# Side-chain changes in a nanobody designed against ubiquitin-like protein 5

The target is ubiquitin-like protein 5 from Chromadorea.

Target sequence, possibly one domain of the protein: MASQTQGIQQLLAAEKRAAEKINEARKRKNQHLSPSEASKPLFSDRFRRVPKPVKMIEVTVNDRLGKKVRVKCNPNDTIGDLKKLIAAQTGTRHEKIVLKKWYVIYKDHITLMDYEIHDGFNFELYYQ

Starting nanobody, numbered sequentially rather than by an antibody scheme: EVQLVESGGGLVQAGGSLRLSCVASGILFSDYPTAWYRQPPGNERDWVATILGSRTQYADSVKGRFTVSRDNAKNTLYLQMNSLEPEDTATYYCWDEKYGIWGQGTLVTVSS

Predicted starting complex, target first:
């Protein structure tokens, strides 16, 4: 039985990491590229098609009626991306989906990795 | 207006193959998922396969036999069905998550 305090601490840490990544991205977007950074497009254009070696995971999603859905996803997916995959597998719209665990409501813009969601994690599915 | 039209269904013997198509009109397939479903006679509509970009997912019952693909230039979703079994007999439907629309379906009958 996981402690409620441990779950809250893990959630807060994940949200903090996501906020830090968003702030870093905004800083880079506002920054003009230097000439040395401009030479990096050779690397980018050659390898844009090559995915980094990220091991896919499988999560389960249970609704309130006991129906279980298994979904393969990428740790780099956001919760919003995961909702789209769940919606496709359930014949619903992603906007109607809320993912919870205990008292936690998972936010769309945070990645599975930042929430420390690992293979075999089980979400509770609710419709809004 | 906006619709999804499936085609390619028919009668085939067990072990055979079929390729289904779903052509979208009035919309373009997007960065949102599209999926195939099937409804066996007298049963509920079951998920078969999903495609989003280069990523695909399959129901356990069809893994290794079915392949979903999408050609955005032709605005068409495909389902290649190999090693068909009688339990694959169903009406197959196309689903677009962005617009929340279904096609009319195409019947696949697999005889033993």

All structures and binding effects described here are computed, and none has been measured.

## 1. P33E

Changing CDR1 by P33E makes the modelled interaction much weaker. The original proline rests against target helix residues K84 and A88, whereas the variant cannot be placed reliably on the target. Glutamate might seem a natural partner for K84, but the site probably favors proline's compact, uncharged ring or the loop shape it imposes. The starting nanobody remains the parent sequence.

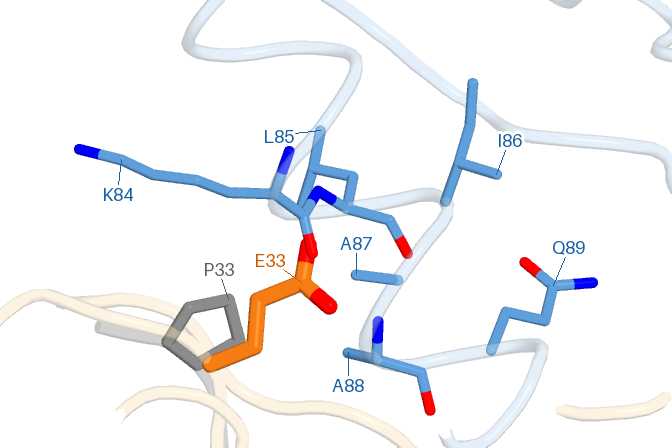
P33E, overlaid on the parent pose beside target K84, L85 and A88, with the old side chain gray, the new one orange and target residues blue. The close-ups each come from a single predicted structure, whose polar contacts are dashed; the description keeps to bonds found in a majority of the models.

## 2. P33K and K98R

Together, P33K in CDR1 and K98R in CDR3 are predicted to be severely damaging. In the parent, binder K98 forms a backbone hydrogen bond with target R93; the variant yields no dependable binding geometry. Arginine could in principle keep a backbone bond, so suspicion falls on the loss of proline again, although this round does not separate the changes.

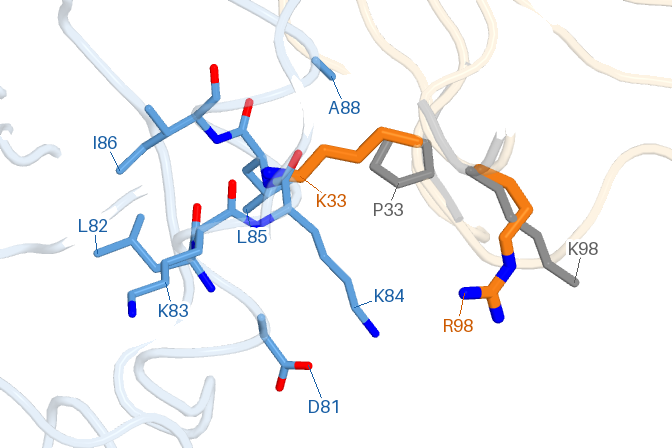
P33K and K98R, superimposed on the parent pose, with target K84, L85 and A88 among the residues drawn.

## 3. G100T

The CDR3 change G100T is predicted to be tolerated, with no clear benefit. Threonine packs against target R93, which glycine only grazes, and binder E97 also gains contact with R93. However, packing is lost between binder Y32, Q57 and E97 and target K84, K72 and A87, respectively. Gains and losses appear to cancel, and the parent sequence is kept.

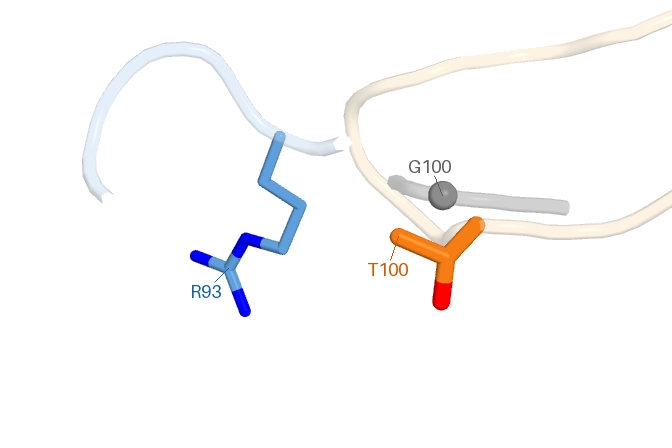
G100T beside target R93.

## 4. Y99H

With Y99H in CDR3, the modelled interaction gets stronger. Neither ring makes more than marginal contact with target R93, so direct contacts do not explain the result. Binder W95 and E97 both gain packing against R93, suggesting that the smaller histidine lets the loop settle differently. Y99H enters the parent sequence.

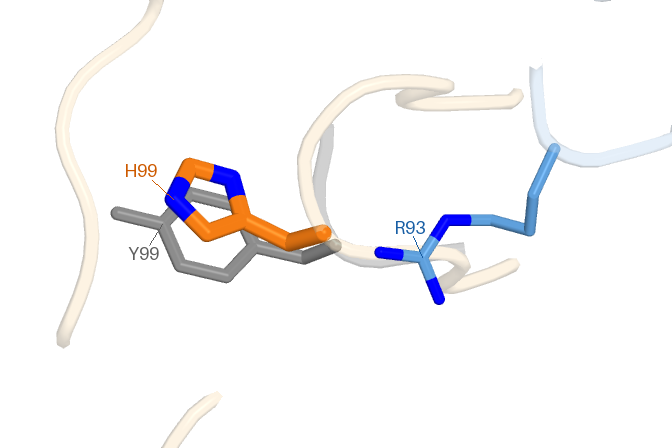
Y99H near target R93.

## 5. W95F

W95F, at the base of CDR3, is predicted to be advantageous and is carried forward. Phenylalanine keeps tryptophan's packing against target A88, G91 and T92, although both it and binder E97 lose contact with target R93. Meanwhile, E97 reaches target A88, and binder Q57 gains packing against target V71 and a hydrogen bond to the backbone of R70. The smaller ring may cover this patch of small residues adequately while letting the rest of the nanobody seat better.

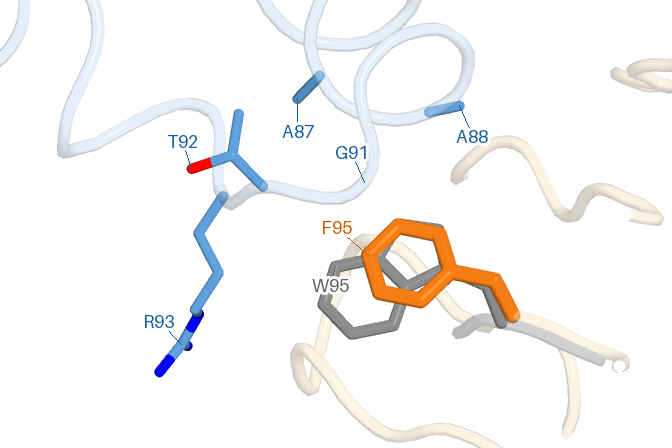
W95F with target A88, G91, T92 and R93.

## 6. L52Y and F95I

Combining L52Y in CDR2 with F95I in CDR3 greatly weakens the modelled interaction. In the parent, L52 lies against target L85 and F95 covers target A88, G91 and T92, but no convincing complex emerges for the variant. Tyrosine may be too bulky, or branched isoleucine a poor substitute for a flat ring. Either could be responsible, and neither is retained.

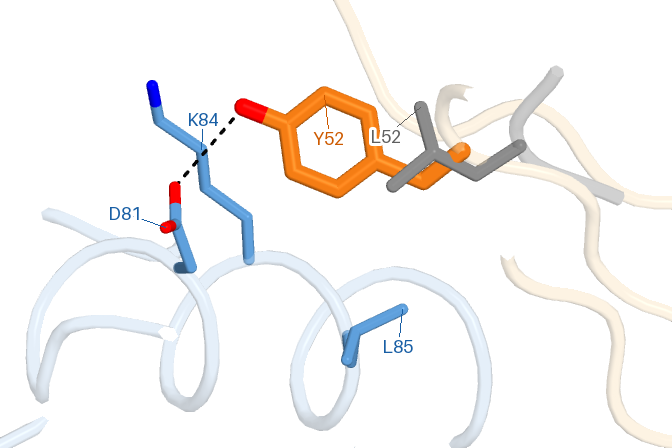
L52Y beside target D81, K84 and L85.

## 7. F95T

On its own, F95T in CDR3 is predicted to be highly damaging. Phenylalanine spans target A88, G91 and T92, whereas threonine holds no lasting contact with the target. Small target residues offer little side chain to meet, so the binder probably has to supply the reach and surface, as both phenylalanine and tryptophan do. F95 stays.

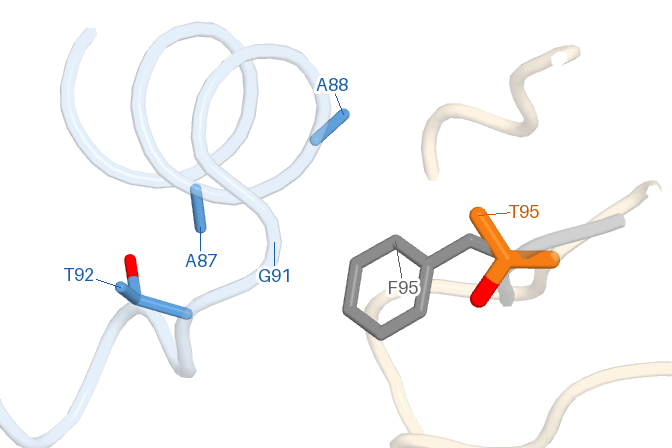
F95T with target A87, A88, G91 and T92.

## 8. L52V

Shortening a CDR2 side chain by L52V leaves the modelled interaction about the same. Leucine packs against target L85, while valine only brushes it. This hydrophobic contact therefore seems to contribute little, and the parent sequence is unchanged.

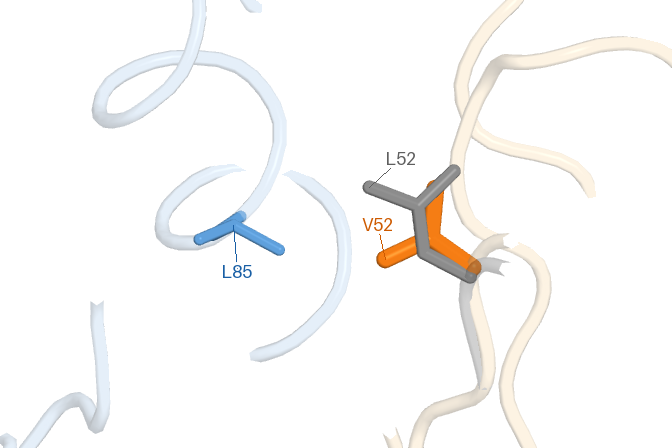
L52V next to target L85.

## 9. A35M

After A35M in CDR1, the modelled interaction is far weaker. Alanine sits just within reach of target A88, and with methionine the nanobody has no well-defined placement. A light contact need not mean there is room to fill: the longer side chain probably crowds the target helix or neighboring binder residues. Alanine is kept.

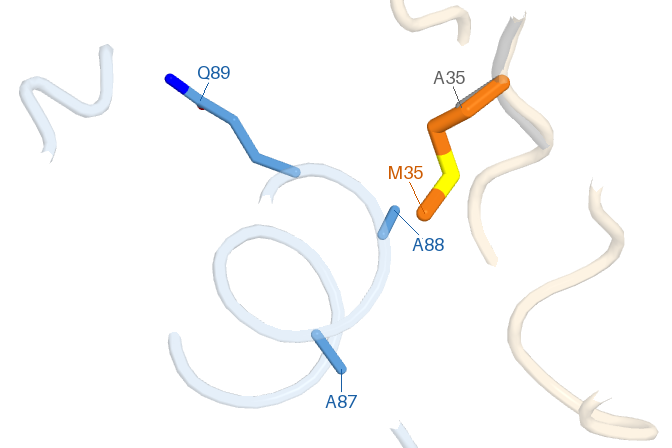
A35M, laid onto the parent pose near target A87, A88 and Q89.

## 10. E97I and G100Y

The CDR3 pair E97I and G100Y is predicted to be advantageous. Isoleucine gives up glutamate's packing and hydrogen bonds with target H94, but keeps contact with A87 and A88 and adds K84. It also removes a negative charge close to target E95. Tyrosine, replacing a glycine that scarcely meets the target, lies against T92 and R93 and hydrogen bonds to the backbone of G91.

Elsewhere, binder Y37 gains packing against target A88 as binder P33 loses it. Binder F95 parts from target T92, binder K98 loses its backbone bond to target R93, and binder K63 comes near the similarly charged target R70. Relief of repulsion at position 97 and the new packing plausibly outweigh the costs, though neither change can be credited alone. Both join the parent sequence.

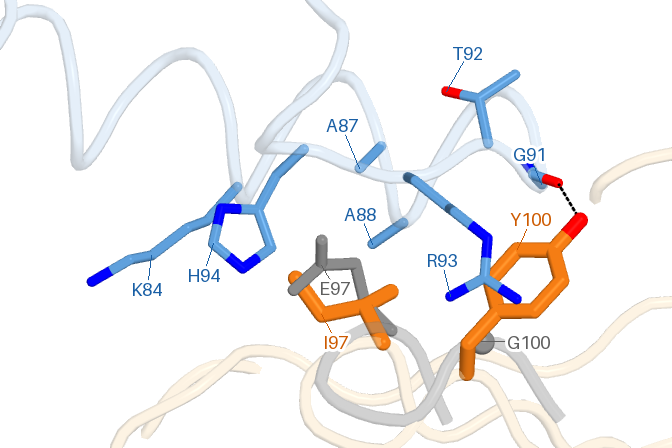
E97I and G100Y with target K84, A87, A88 and G91 through H94.

## 11. Y32K and T50S

Y32K in CDR1 with T50S in CDR2 gives a much weaker modelled interaction. The parent's Y32 rests on target K84 and H94, while its T50 only skims target A88 and Q89. The variant's position on the target is uncertain. Replacing an aromatic ring with a positive charge beside K84 is the likelier cause, but T50S cannot be excluded, and both are discarded.

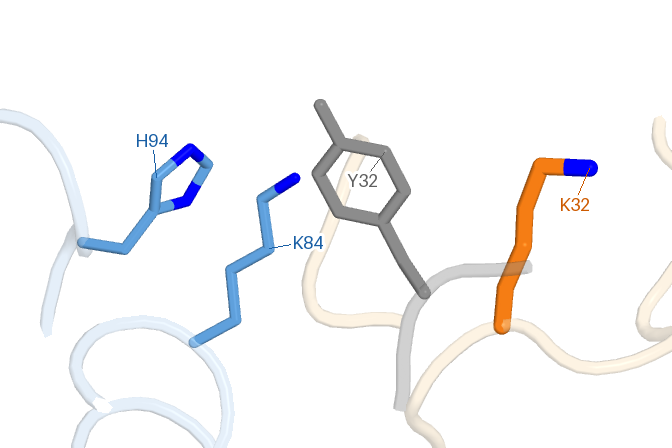
Y32K beside target K84 and H94.

## 12. T56S

T56S in CDR2 is predicted to be tolerated, without improving on the parent sequence. Threonine makes a backbone hydrogen bond with target K72, which fades to a slight contact with serine. Neither that bond nor threonine's methyl group appears essential. The change is not carried forward.

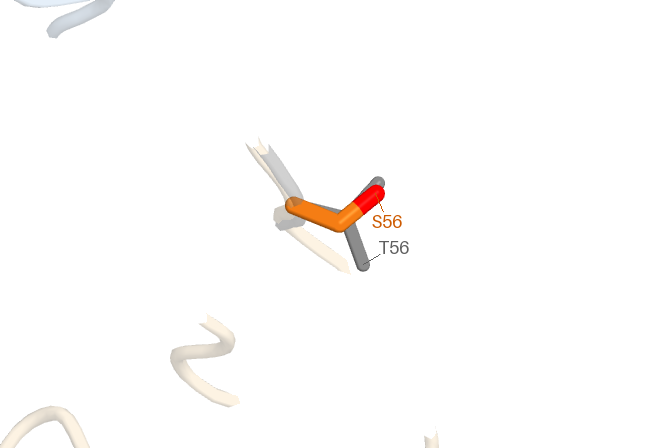
T56S, with no target residue close enough to be drawn.

## 13. R55A

The modelled interaction gets weaker with R55A in CDR2. Arginine forms a salt bridge with target D77 and packs against target M56, while alanine maintains no contact. Binder Q57 also loses its hydrogen bond to the backbone of target R70. The long, positive side chain thus seems to anchor this part of the loop, and it is retained.

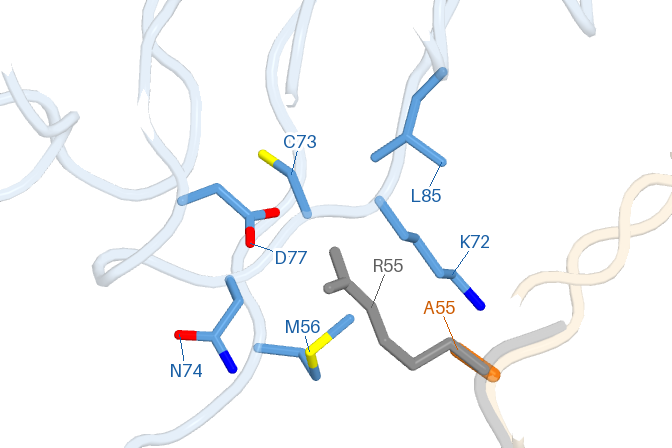
R55A with target M56, N74 and D77 among the surrounding residues.

## 14. I97Y

In CDR3, I97Y is predicted to be strongly damaging. Isoleucine fits against target K84, A87 and A88, but the tyrosine variant produces no trustworthy arrangement of the two proteins. Since both glutamate and isoleucine are accommodated here, the ring's bulk is a more likely problem than its polar hydroxyl. The parent sequence keeps I97.

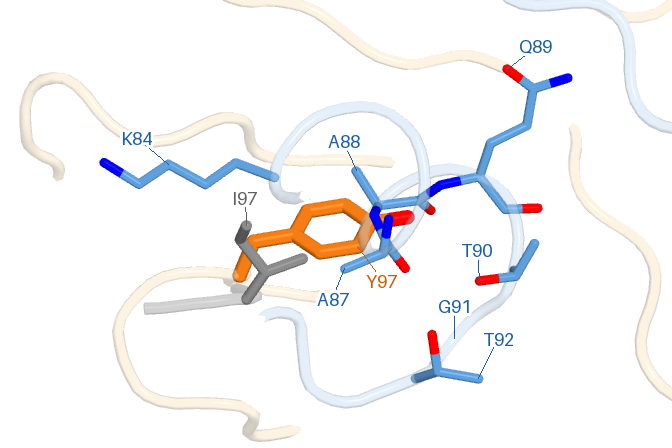
I97Y, overlaid on the parent pose near target K84, A87 and A88.

## 15. R55W

Introducing R55W into CDR2 sharply weakens the modelled interaction. Arginine's contacts are with target M56 and D77, and the variant is too poorly placed for new ones to be assigned. Tryptophan cannot form the salt bridge, and its larger predicted penalty compared with alanine suggests that the rigid ring also fits badly. R55 remains.

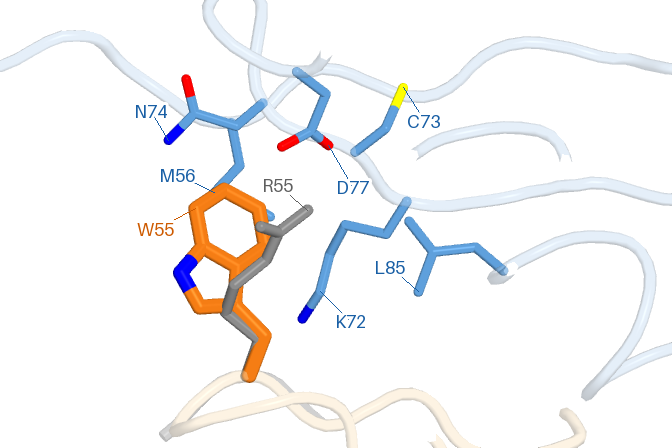
R55W, superimposed on the parent pose beside target M56, N74 and D77.

## 16. Q57G and Y100N

Q57G in CDR2 and Y100N in CDR3 are jointly predicted to be very damaging. Glutamine hydrogen bonds to the backbone of target R70 and K72 and packs against V71 and K72; glycine keeps none of this. Asparagine still meets target R93 but loses tyrosine's bond to G91 and packing against T92. Binder Y37 and F95 also lose contact with target A88. Loosening both regions probably explains the result, though the share of each is unknown, and neither change is adopted.

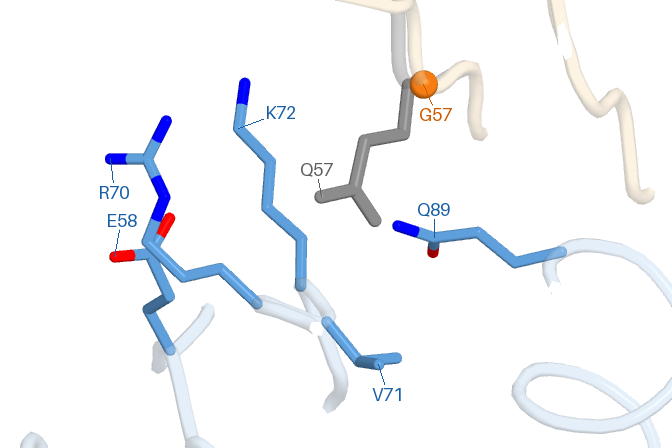
Q57G with target R70, V71 and K72.

## The resulting design and what the target favors

The best design is that of round 10, carrying W95F, E97I, Y99H and G100Y. Its modelled interaction is much stronger than that of the starting nanobody, and its interface is predicted with confidence.

Final sequence: EVQLVESGGGLVQAGGSLRLSCVASGILFSDYPTAWYRQPPGNERDWVATILGSRTQYADSVKGRFTVSRDNAKNTLYLQMNSLEPEDTATYYCFDIKHYIWGQGTLVTVSS

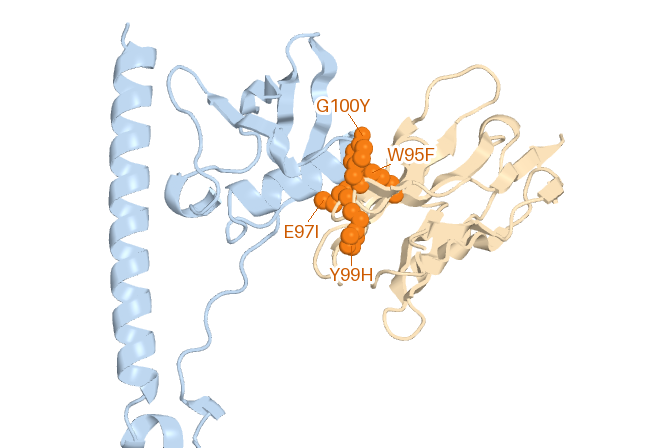
The whole final complex, with the target pale blue, the binder pale orange and side chains that differ from the start shown as orange spheres.

The predictions favor closely fitted, uncharged side chains over the target surface from K84 to H94. On the binder, this means an aromatic ring at 95, preferably phenylalanine, and isoleucine at 97 paired with tyrosine at 100. Histidine at 99 seems to help indirectly. CDR1 is best left with proline at 33, a small residue at 35 and probably tyrosine at 32. Framework Y37 hydrogen bonds to the target backbone from A88 to G91, while binder W47 and W102 rest on target Q89 and G91, although these framework positions are untested.

Around the target's R70 to K72 strand and D77, the predictions favor polar partners: binder R55 for the salt bridge to D77, and probably Q57 for the strand backbone. Binder D60, also untested, pairs with target R70. Binder positions 52 and 56 accept slightly smaller residues. The changes to avoid are charged replacements for P33, bulky residues at 35 or 97, a small side chain at 95 and loss of the arginine at 55.